# Interface variants of a minibinder against asymmetrical bis(5'-nucleosyl)-tetraphosphatase

The target is asymmetrical bis(5'-nucleosyl)-tetraphosphatase from the Terrabacteria group.

Target sequence: MLPILFIKKNKFKGVFMSTIFTKIIKKQIPGYLLYEDNLVVAFLDITQATKGHTLVVPKQEYRDILMVPEVVFAHLFKVVHQISKVLIDVFQAQGINLLNNNGKVAGQTVFHYHVHLIPRFDEKEINVVFKNNASLMLPQDYEKVQKAILVHLNK

Starting binder sequence: QNRPYYSDEEQHYFKVVIRLLRIKKKRKLEEGDFEGAAKTNAQLKITEKLLEEFKEMKAIVEAQ

Predicted starting complex, target first:
């Protein structure tokens, strides 16, 4: 886990380093590129959590989902859709996970917006577990949550 | 753009790329592809420099 000690907004008077993804996009370091257009790039994730594990990344360094312009976001997911179908077909995957972590708490470790495409062949590759709090919920609890969200959506 | 932190995952990526480049360079030398080995070595040197710069920035940020 990266330390929360990154509290300094400005480094010393040097230039900020671009993210590892920008370095791959600009071909400053090698990557295994699969797709490129004016807005997005796709390349293999070096870890290969499963065979064909791919990243789809905007060329601009948007930190997370809150920073990605709508036009770029929509185009990126068009590319995600196309590549997902290719990965399933090429590797005869039984499923695919699309994973986008936004924020340190949600598991984001590279602060350059990216979507993981993870072809699935076996349940043991990734164990996605959600806490189920339904037994703790009353109708009014759901209603309070619903109202809070709807108030902000209707602004 | 602000970077909230320099991650261990990014550092790991550099290390993996460096390992792969060293393997590729060795293979090209064994095959007698000296031009390809030289190009691979140039990329290796660039990547090693970028890793050292990354480690310096990471250390500065973590010392805050």

Every structure and effect reported here comes from computational prediction rather than measurement.

## 1. Phe54 to Leu

Mutating binder Phe54 to Leu is expected to reduce affinity relative to the starting design, which remains the current lead. Phe54, in helix 2, rests against target Met17, whereas the leucine variant cannot be placed reliably on the target. Aromatic rings pair well with methionine, and the smaller leucine may cover it too poorly.

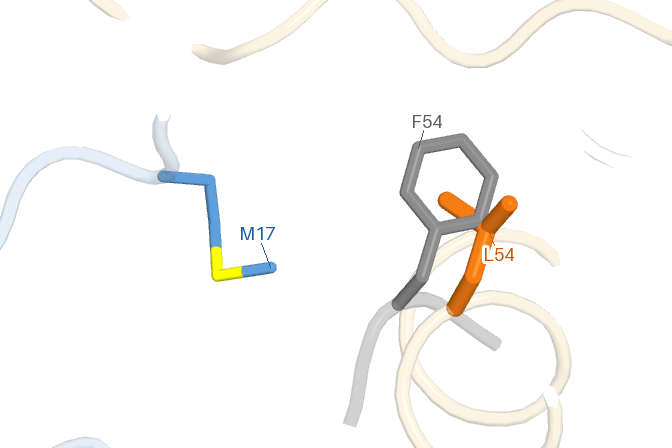
Phe54 to Leu beside target Met17, with the old side chain in gray, the new one in orange and the target's residues in blue. Dashes in these pictures mark polar contacts in a single prediction; the description keeps to bonds found in a majority of the models.

## 2. Glu10 to Ser

Predicted affinity decreases when Glu10 becomes Ser, and the mutation is dropped. From helix 1, Glu10 hydrogen-bonds to the backbone of target Ile20 and lies against both Ile20 and Val110. The variant's binding mode is uncertain, but serine is probably too short to reach that backbone.

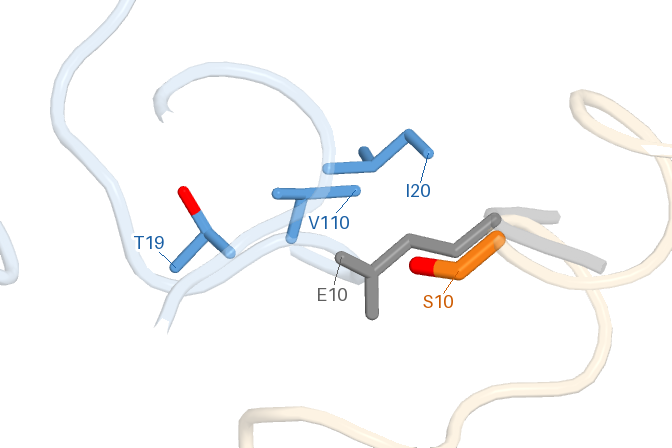
Glu10 to Ser, shown with target Thr19, Ile20 and Val110.

## 3. Ile46 to Gln and Leu50 to Tyr

Together, the helix 2 mutations Ile46 to Gln and Leu50 to Tyr are expected to enhance affinity, and this variant becomes the current lead. Binder residue 46 only grazes target Gln28 before and after. Leu50 is at the edge of contact with target Met17, Lys23, Gln28 and Ile29, and the larger Tyr50 settles against all of them.

The binder also shifts: its Pro4 meets target Phe16, its Leu20 meets the target's own Ile46, and its Tyr13 leaves target Ile29. Fuller packing at position 50 is a plausible explanation, although neither mutation is tested alone.

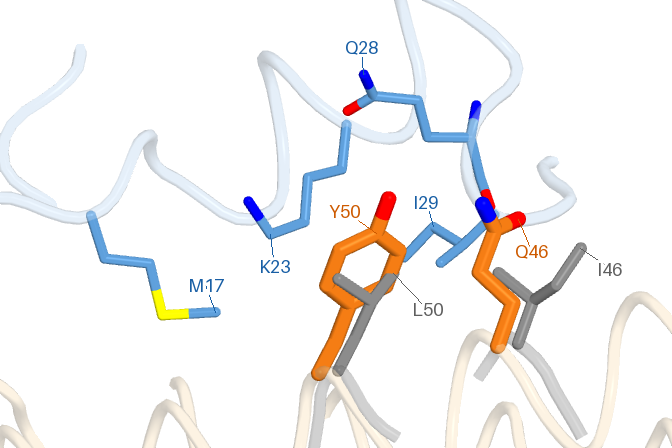
Leu50 to Tyr and Ile46 to Gln, with target Met17, Lys23, Gln28 and Ile29.

## 4. Tyr5 to Glu

Changing Tyr5 to Glu lowers predicted affinity, so the current lead stands. In the binder's N-terminal loop, Tyr5 lies against target Lys104 and Phe111. Glu5 still touches Phe111 and forms a salt bridge with target Arg63, but it loses Lys104, and binder Tyr6 parts from target Met17. The new charge pair apparently does not repay the lost aromatic packing.

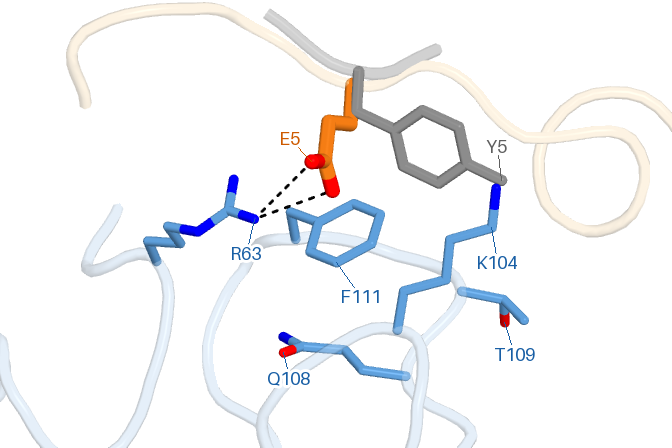
Tyr5 to Glu near target Arg63, Lys104 and Phe111.

## 5. Glu9 to Gln and Tyr13 to Ile

The variant combining Glu9 to Gln with Tyr13 to Ile has lower predicted affinity and is set aside. Both positions are in helix 1. Residue 9 keeps its contact with target Thr109. Tyr13 spans target Ile20, Ile24 and Ile46, while the shorter, branched Ile13 misses Ile24 and finds no new partner. Binder Ile60 gains a contact with target Phe12. Reduced coverage at position 13 may be the cause, but this pair alone cannot establish it.

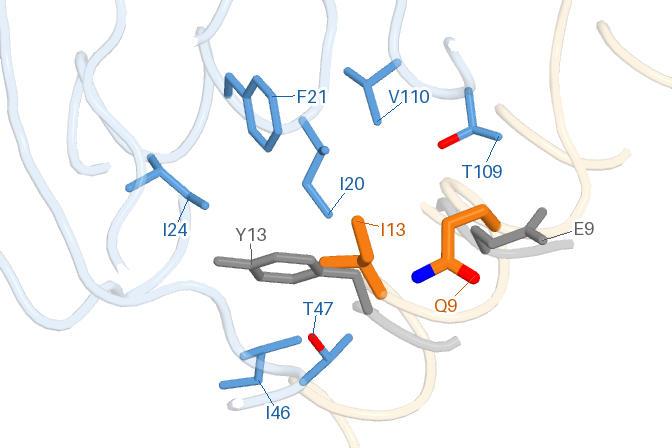
Tyr13 to Ile and Glu9 to Gln, with target Ile20, Ile24, Ile46 and Thr109.

## 6. Glu9 to Gln

On its own, Glu9 to Gln leaves predicted affinity about the same and is not carried forward. Either side chain lies against target Thr109, so the charge seems unimportant here. This points to Tyr13 to Ile as the likely source of the decrease in variant 5.

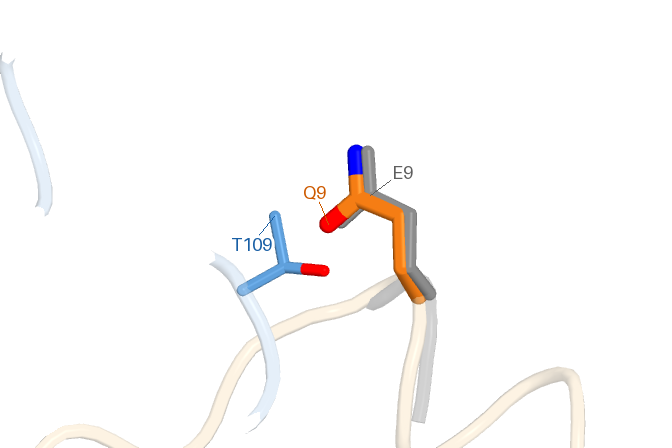
Glu9 to Gln beside target Thr109.

## 7. Phe14 to Asn

Phe14 to Asn is expected to reduce affinity sharply, and the current lead is retained. The helix 1 phenylalanine sits against target Ile20 and Lys23, and with asparagine there is no dependable model of the complex. A small polar amide is presumably a poor partner for isoleucine and the hydrocarbon stem of lysine.

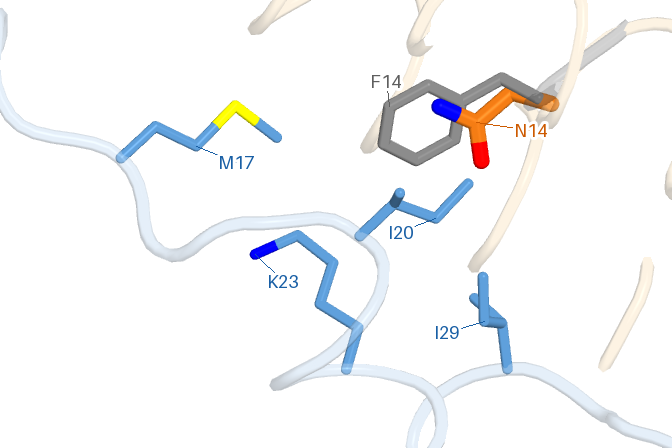
Phe14 to Asn, overlaid on the earlier design's pose, with target Met17, Ile20, Lys23 and Ile29.

## 8. Phe14 to Tyr

With Phe14 changed to Tyr, predicted affinity increases, making this variant the current lead. Tyrosine preserves the ring against target Ile20 and adds a hydroxyl, although the contact with target Lys23 is absent from this model. Keeping the ring may be why tyrosine is tolerated where asparagine is not, but the contacts do not explain the gain.

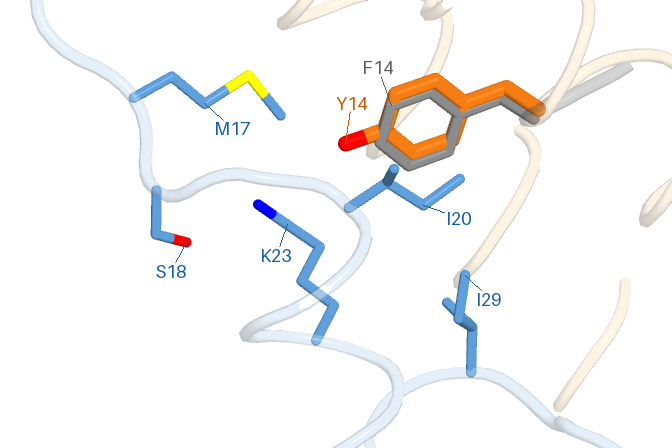
Phe14 to Tyr among target Met17, Ser18, Ile20, Lys23 and Ile29.

## 9. Glu10 to Phe

A large fall in predicted affinity follows the mutation of Glu10 to Phe, which is discarded. The variant has no well-defined position on the target. Although target Ile20 and Val110 are hydrophobic, a phenyl ring cannot replace glutamate's hydrogen bond to the Ile20 backbone, and its bulk may crowd the site.

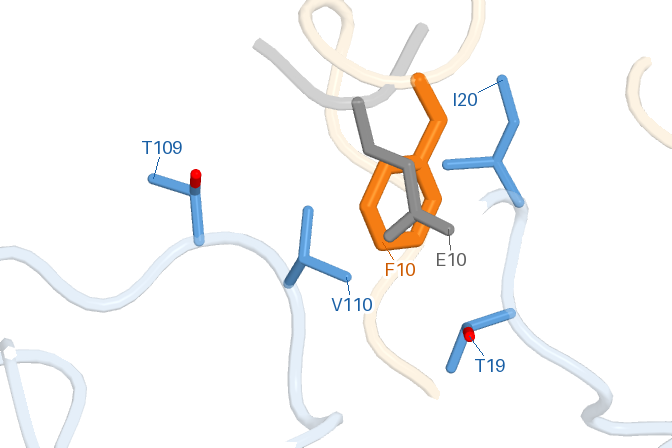
Glu10 to Phe, with target Thr19, Ile20, Thr109 and Val110.

## 10. Tyr14 to Gln and Tyr50 to Ile

Pairing Tyr14 to Gln with Tyr50 to Ile is expected to reduce affinity greatly, and both tyrosines stay. In the current lead, Tyr14 touches target Ile20, and Tyr50 covers target Met17, Lys23, Gln28 and Ile29. The double mutant yields no trustworthy arrangement. Removing both rings probably strips away much of the packing, though each mutation's share is unknown.

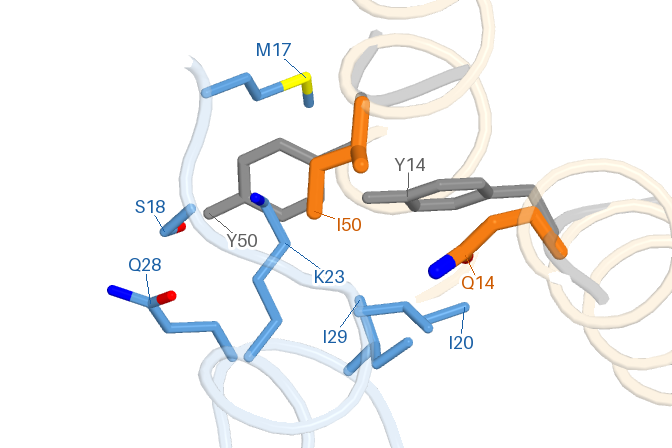
Tyr50 to Ile and Tyr14 to Gln, overlaid on the earlier design's pose, with target Met17, Ile20, Lys23, Gln28 and Ile29.

## 11. Glu9 to Gln in the Tyr14 background

Glu9 to Gln, now made alongside Tyr14, has no appreciable effect on predicted affinity and is not adopted. The contact with target Thr109 persists. Elsewhere, binder Asn2 gains a hydrogen bond to target Arg63, and binder Met57 loses touch with target Val15. As in variant 6, position 9 appears not to need a charge.

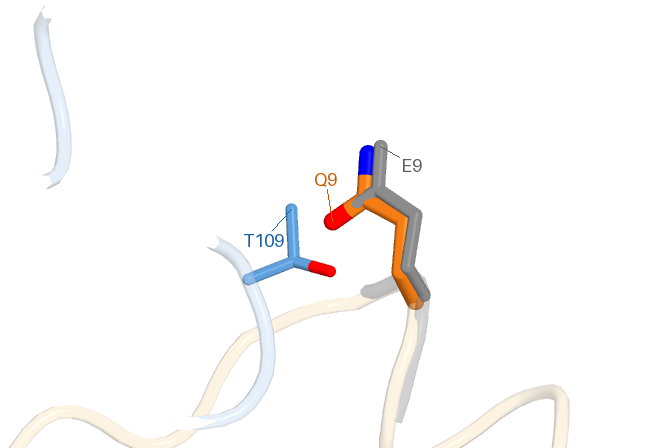
Glu9 to Gln next to target Thr109.

## 12. Ser7 to Leu

Predicted affinity decreases steeply with Ser7 to Leu, so serine is kept. In the loop before helix 1, Ser7 nestles against target Thr109 and hydrogen-bonds to its backbone. Leucine lacks the hydroxyl and makes no consistent target contact.

The binder shifts, bringing its Tyr6 onto target Thr109 and Phe111 and letting its Tyr14 hydrogen-bond to target Lys23. Meanwhile, binder Tyr5, Glu10 and Tyr50 lose target Phe111, Val110 and Met17, respectively. These widespread changes suggest that the small serine helps hold the interface in register.

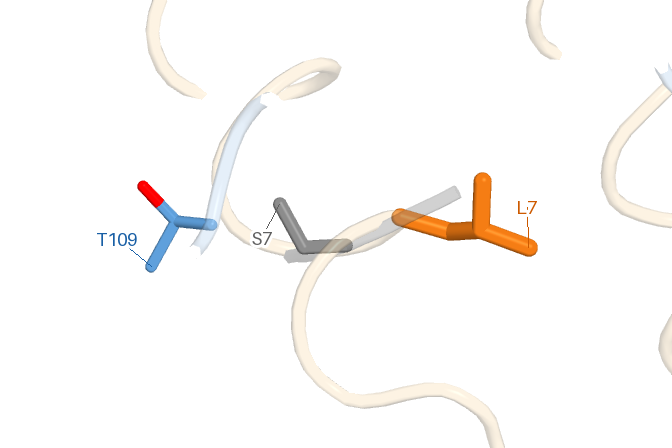
Ser7 to Leu beside target Thr109.

## 13. Tyr50 to Phe

Tyr50 to Phe is expected to leave affinity essentially unchanged, and the current lead keeps Tyr50. Phe50 still meets target Lys23, Gln28 and Ile29 but no longer reaches Met17, and binder Met57 loses target Val15. The ring therefore seems to do the useful work, with little help from the hydroxyl.

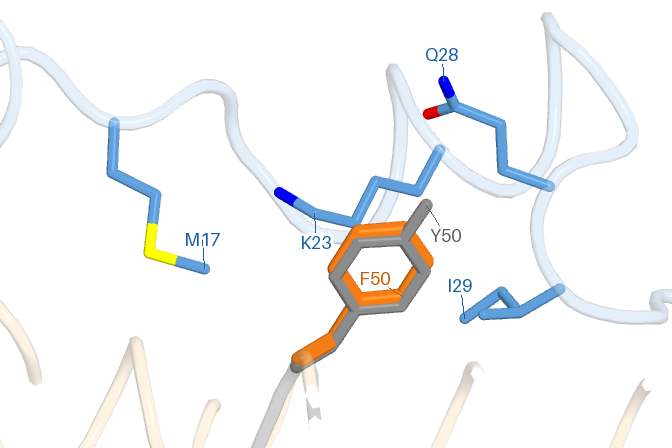
Tyr50 to Phe, with target Met17, Lys23, Gln28 and Ile29.

## 14. Tyr13 to Phe

Mutation of Tyr13 to Phe decreases predicted affinity and is not retained. Like isoleucine in variant 5, phenylalanine keeps target Ile20 and Ile46 but gives up Ile24 with nothing in return. The hydroxyl may matter here for its added reach, since Tyr13 shows no hydrogen bond to the target.

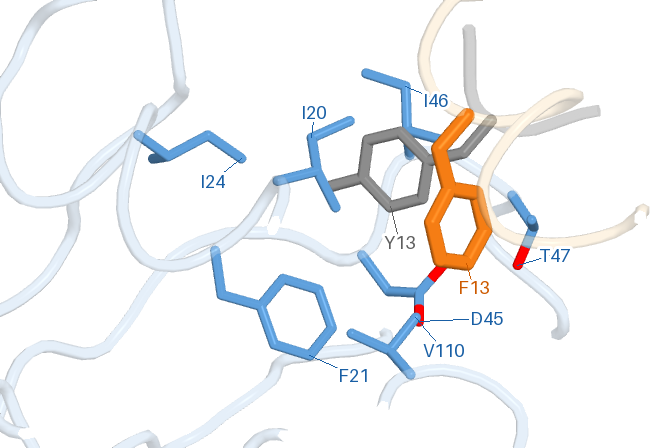
Tyr13 to Phe near target Ile20, Ile24, Ile46 and Val110.

## 15. Glu10 to Val and Leu20 to Val

The helix 1 mutations Glu10 to Val and Leu20 to Val jointly cause a large decrease in predicted affinity, and neither is kept. The complex cannot be modelled with confidence. Valine's side chain cannot reproduce the Glu10 hydrogen bond to target Ile20, and at binder position 20 it may fall short of target Ile46. The result agrees with the other Glu10 variants, but either mutation could contribute.

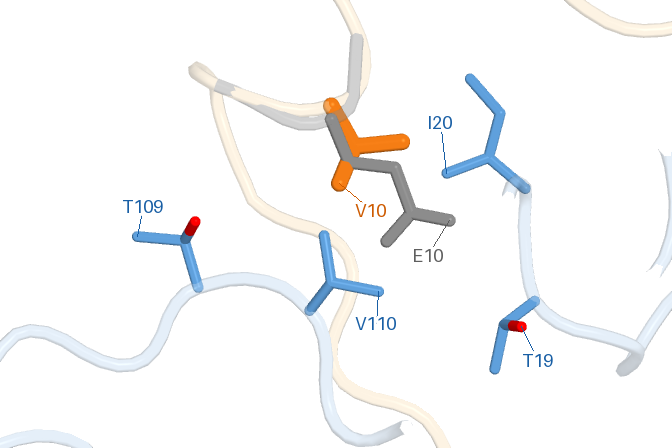
Glu10 to Val, with target Thr19, Ile20, Thr109 and Val110.

## 16. Ile60 to Met

Predicted affinity holds roughly steady when Ile60 becomes Met, and the current lead is unchanged. Near the end of helix 2, either side chain only brushes target Val15. The position is probably too peripheral for this hydrophobic exchange to matter.

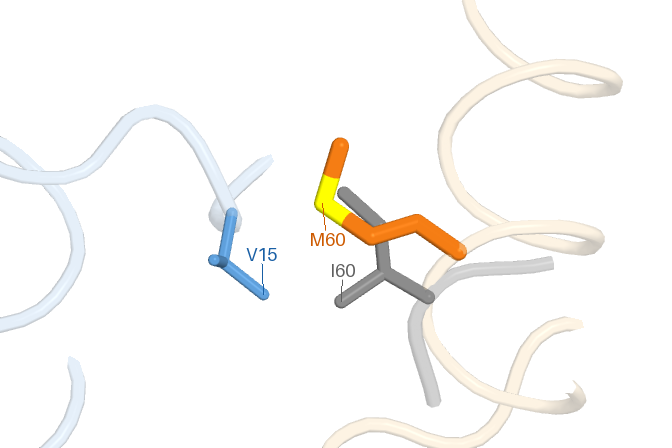
Ile60 to Met near target Val15.

## 17. Tyr13 to Met

Tyr13 to Met is expected to enhance affinity, and the variant takes over as the current lead. Methionine retains target Ile20 and Ile46 and exchanges Ile24 for Val110, while binder Tyr14 comes against target Lys23. Isoleucine and phenylalanine also lose Ile24 but do not gain Val110. A flexible, unbranched chain may thus fit this hydrophobic patch better than a ring or a branched one.

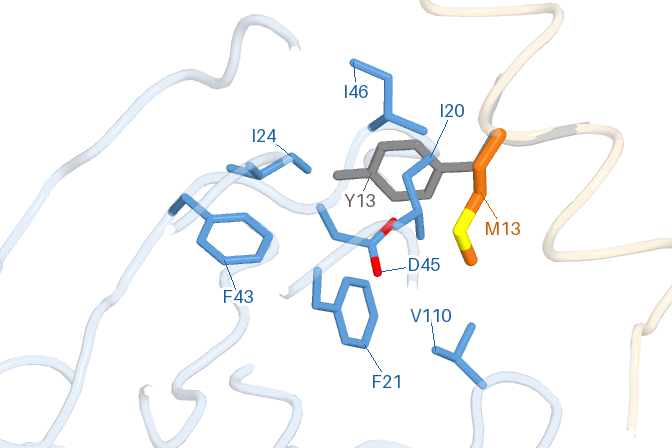
Tyr13 to Met among target Ile20, Ile24, Ile46 and Val110.

## 18. Met57 to Tyr

Changing Met57 to Tyr reduces predicted affinity, so methionine remains. Both side chains reach from helix 2 to target Met17, and the contacts offer no explanation for the difference.

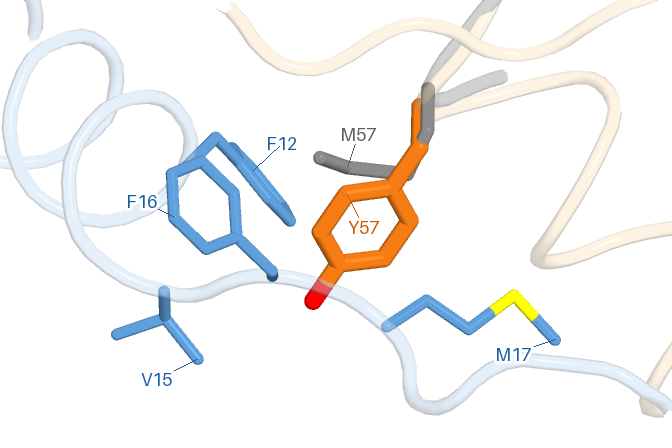
Met57 to Tyr, with target Phe12, Val15, Phe16 and Met17.

## Final design and target preferences

The best design is variant 17, which differs from the start by Tyr13 to Met, Phe14 to Tyr, Ile46 to Gln and Leu50 to Tyr. Its predicted affinity is far higher than that of the starting design, and its interface is modelled with confidence.

Final binder sequence: QNRPYYSDEEQHMYKVVIRLLRIKKKRKLEEGDFEGAAKTNAQLKQTEKYLEEFKEMKAIVEAQ

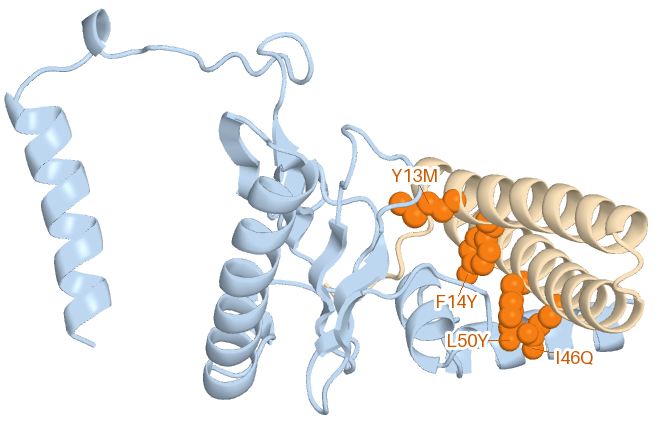
The whole final complex, with the target in pale blue, the binder in pale orange and the side chains that differ from the start as orange spheres.

The predictions favor a binder that combines hydrogen bonds to the target backbone with close packing around target Ile20. Binder Ser7 and Glu10 supply those bonds, to target Thr109 and Ile20 respectively. Position 13 does best with a flexible methionine spanning target Ile20, Ile46 and Val110. Position 14 favors tyrosine, which in the final model touches target Ile20 and hydrogen-bonds to Lys23.

Aromatic side chains are also favored at binder position 5, against target Lys104 and Phe111, and at position 54, against target Met17, where Met57 is preferred to tyrosine as a neighbor. At position 50, either Tyr or Phe serves to cover target Lys23, Gln28 and Ile29. Binder positions 9 and 60 tolerate the conservative changes tried. The predictions argue against replacing Ser7 or Glu10, placing Ile or Phe at position 13, or trading the rings at positions 5, 14 and 54 for smaller side chains, even when a salt bridge is gained.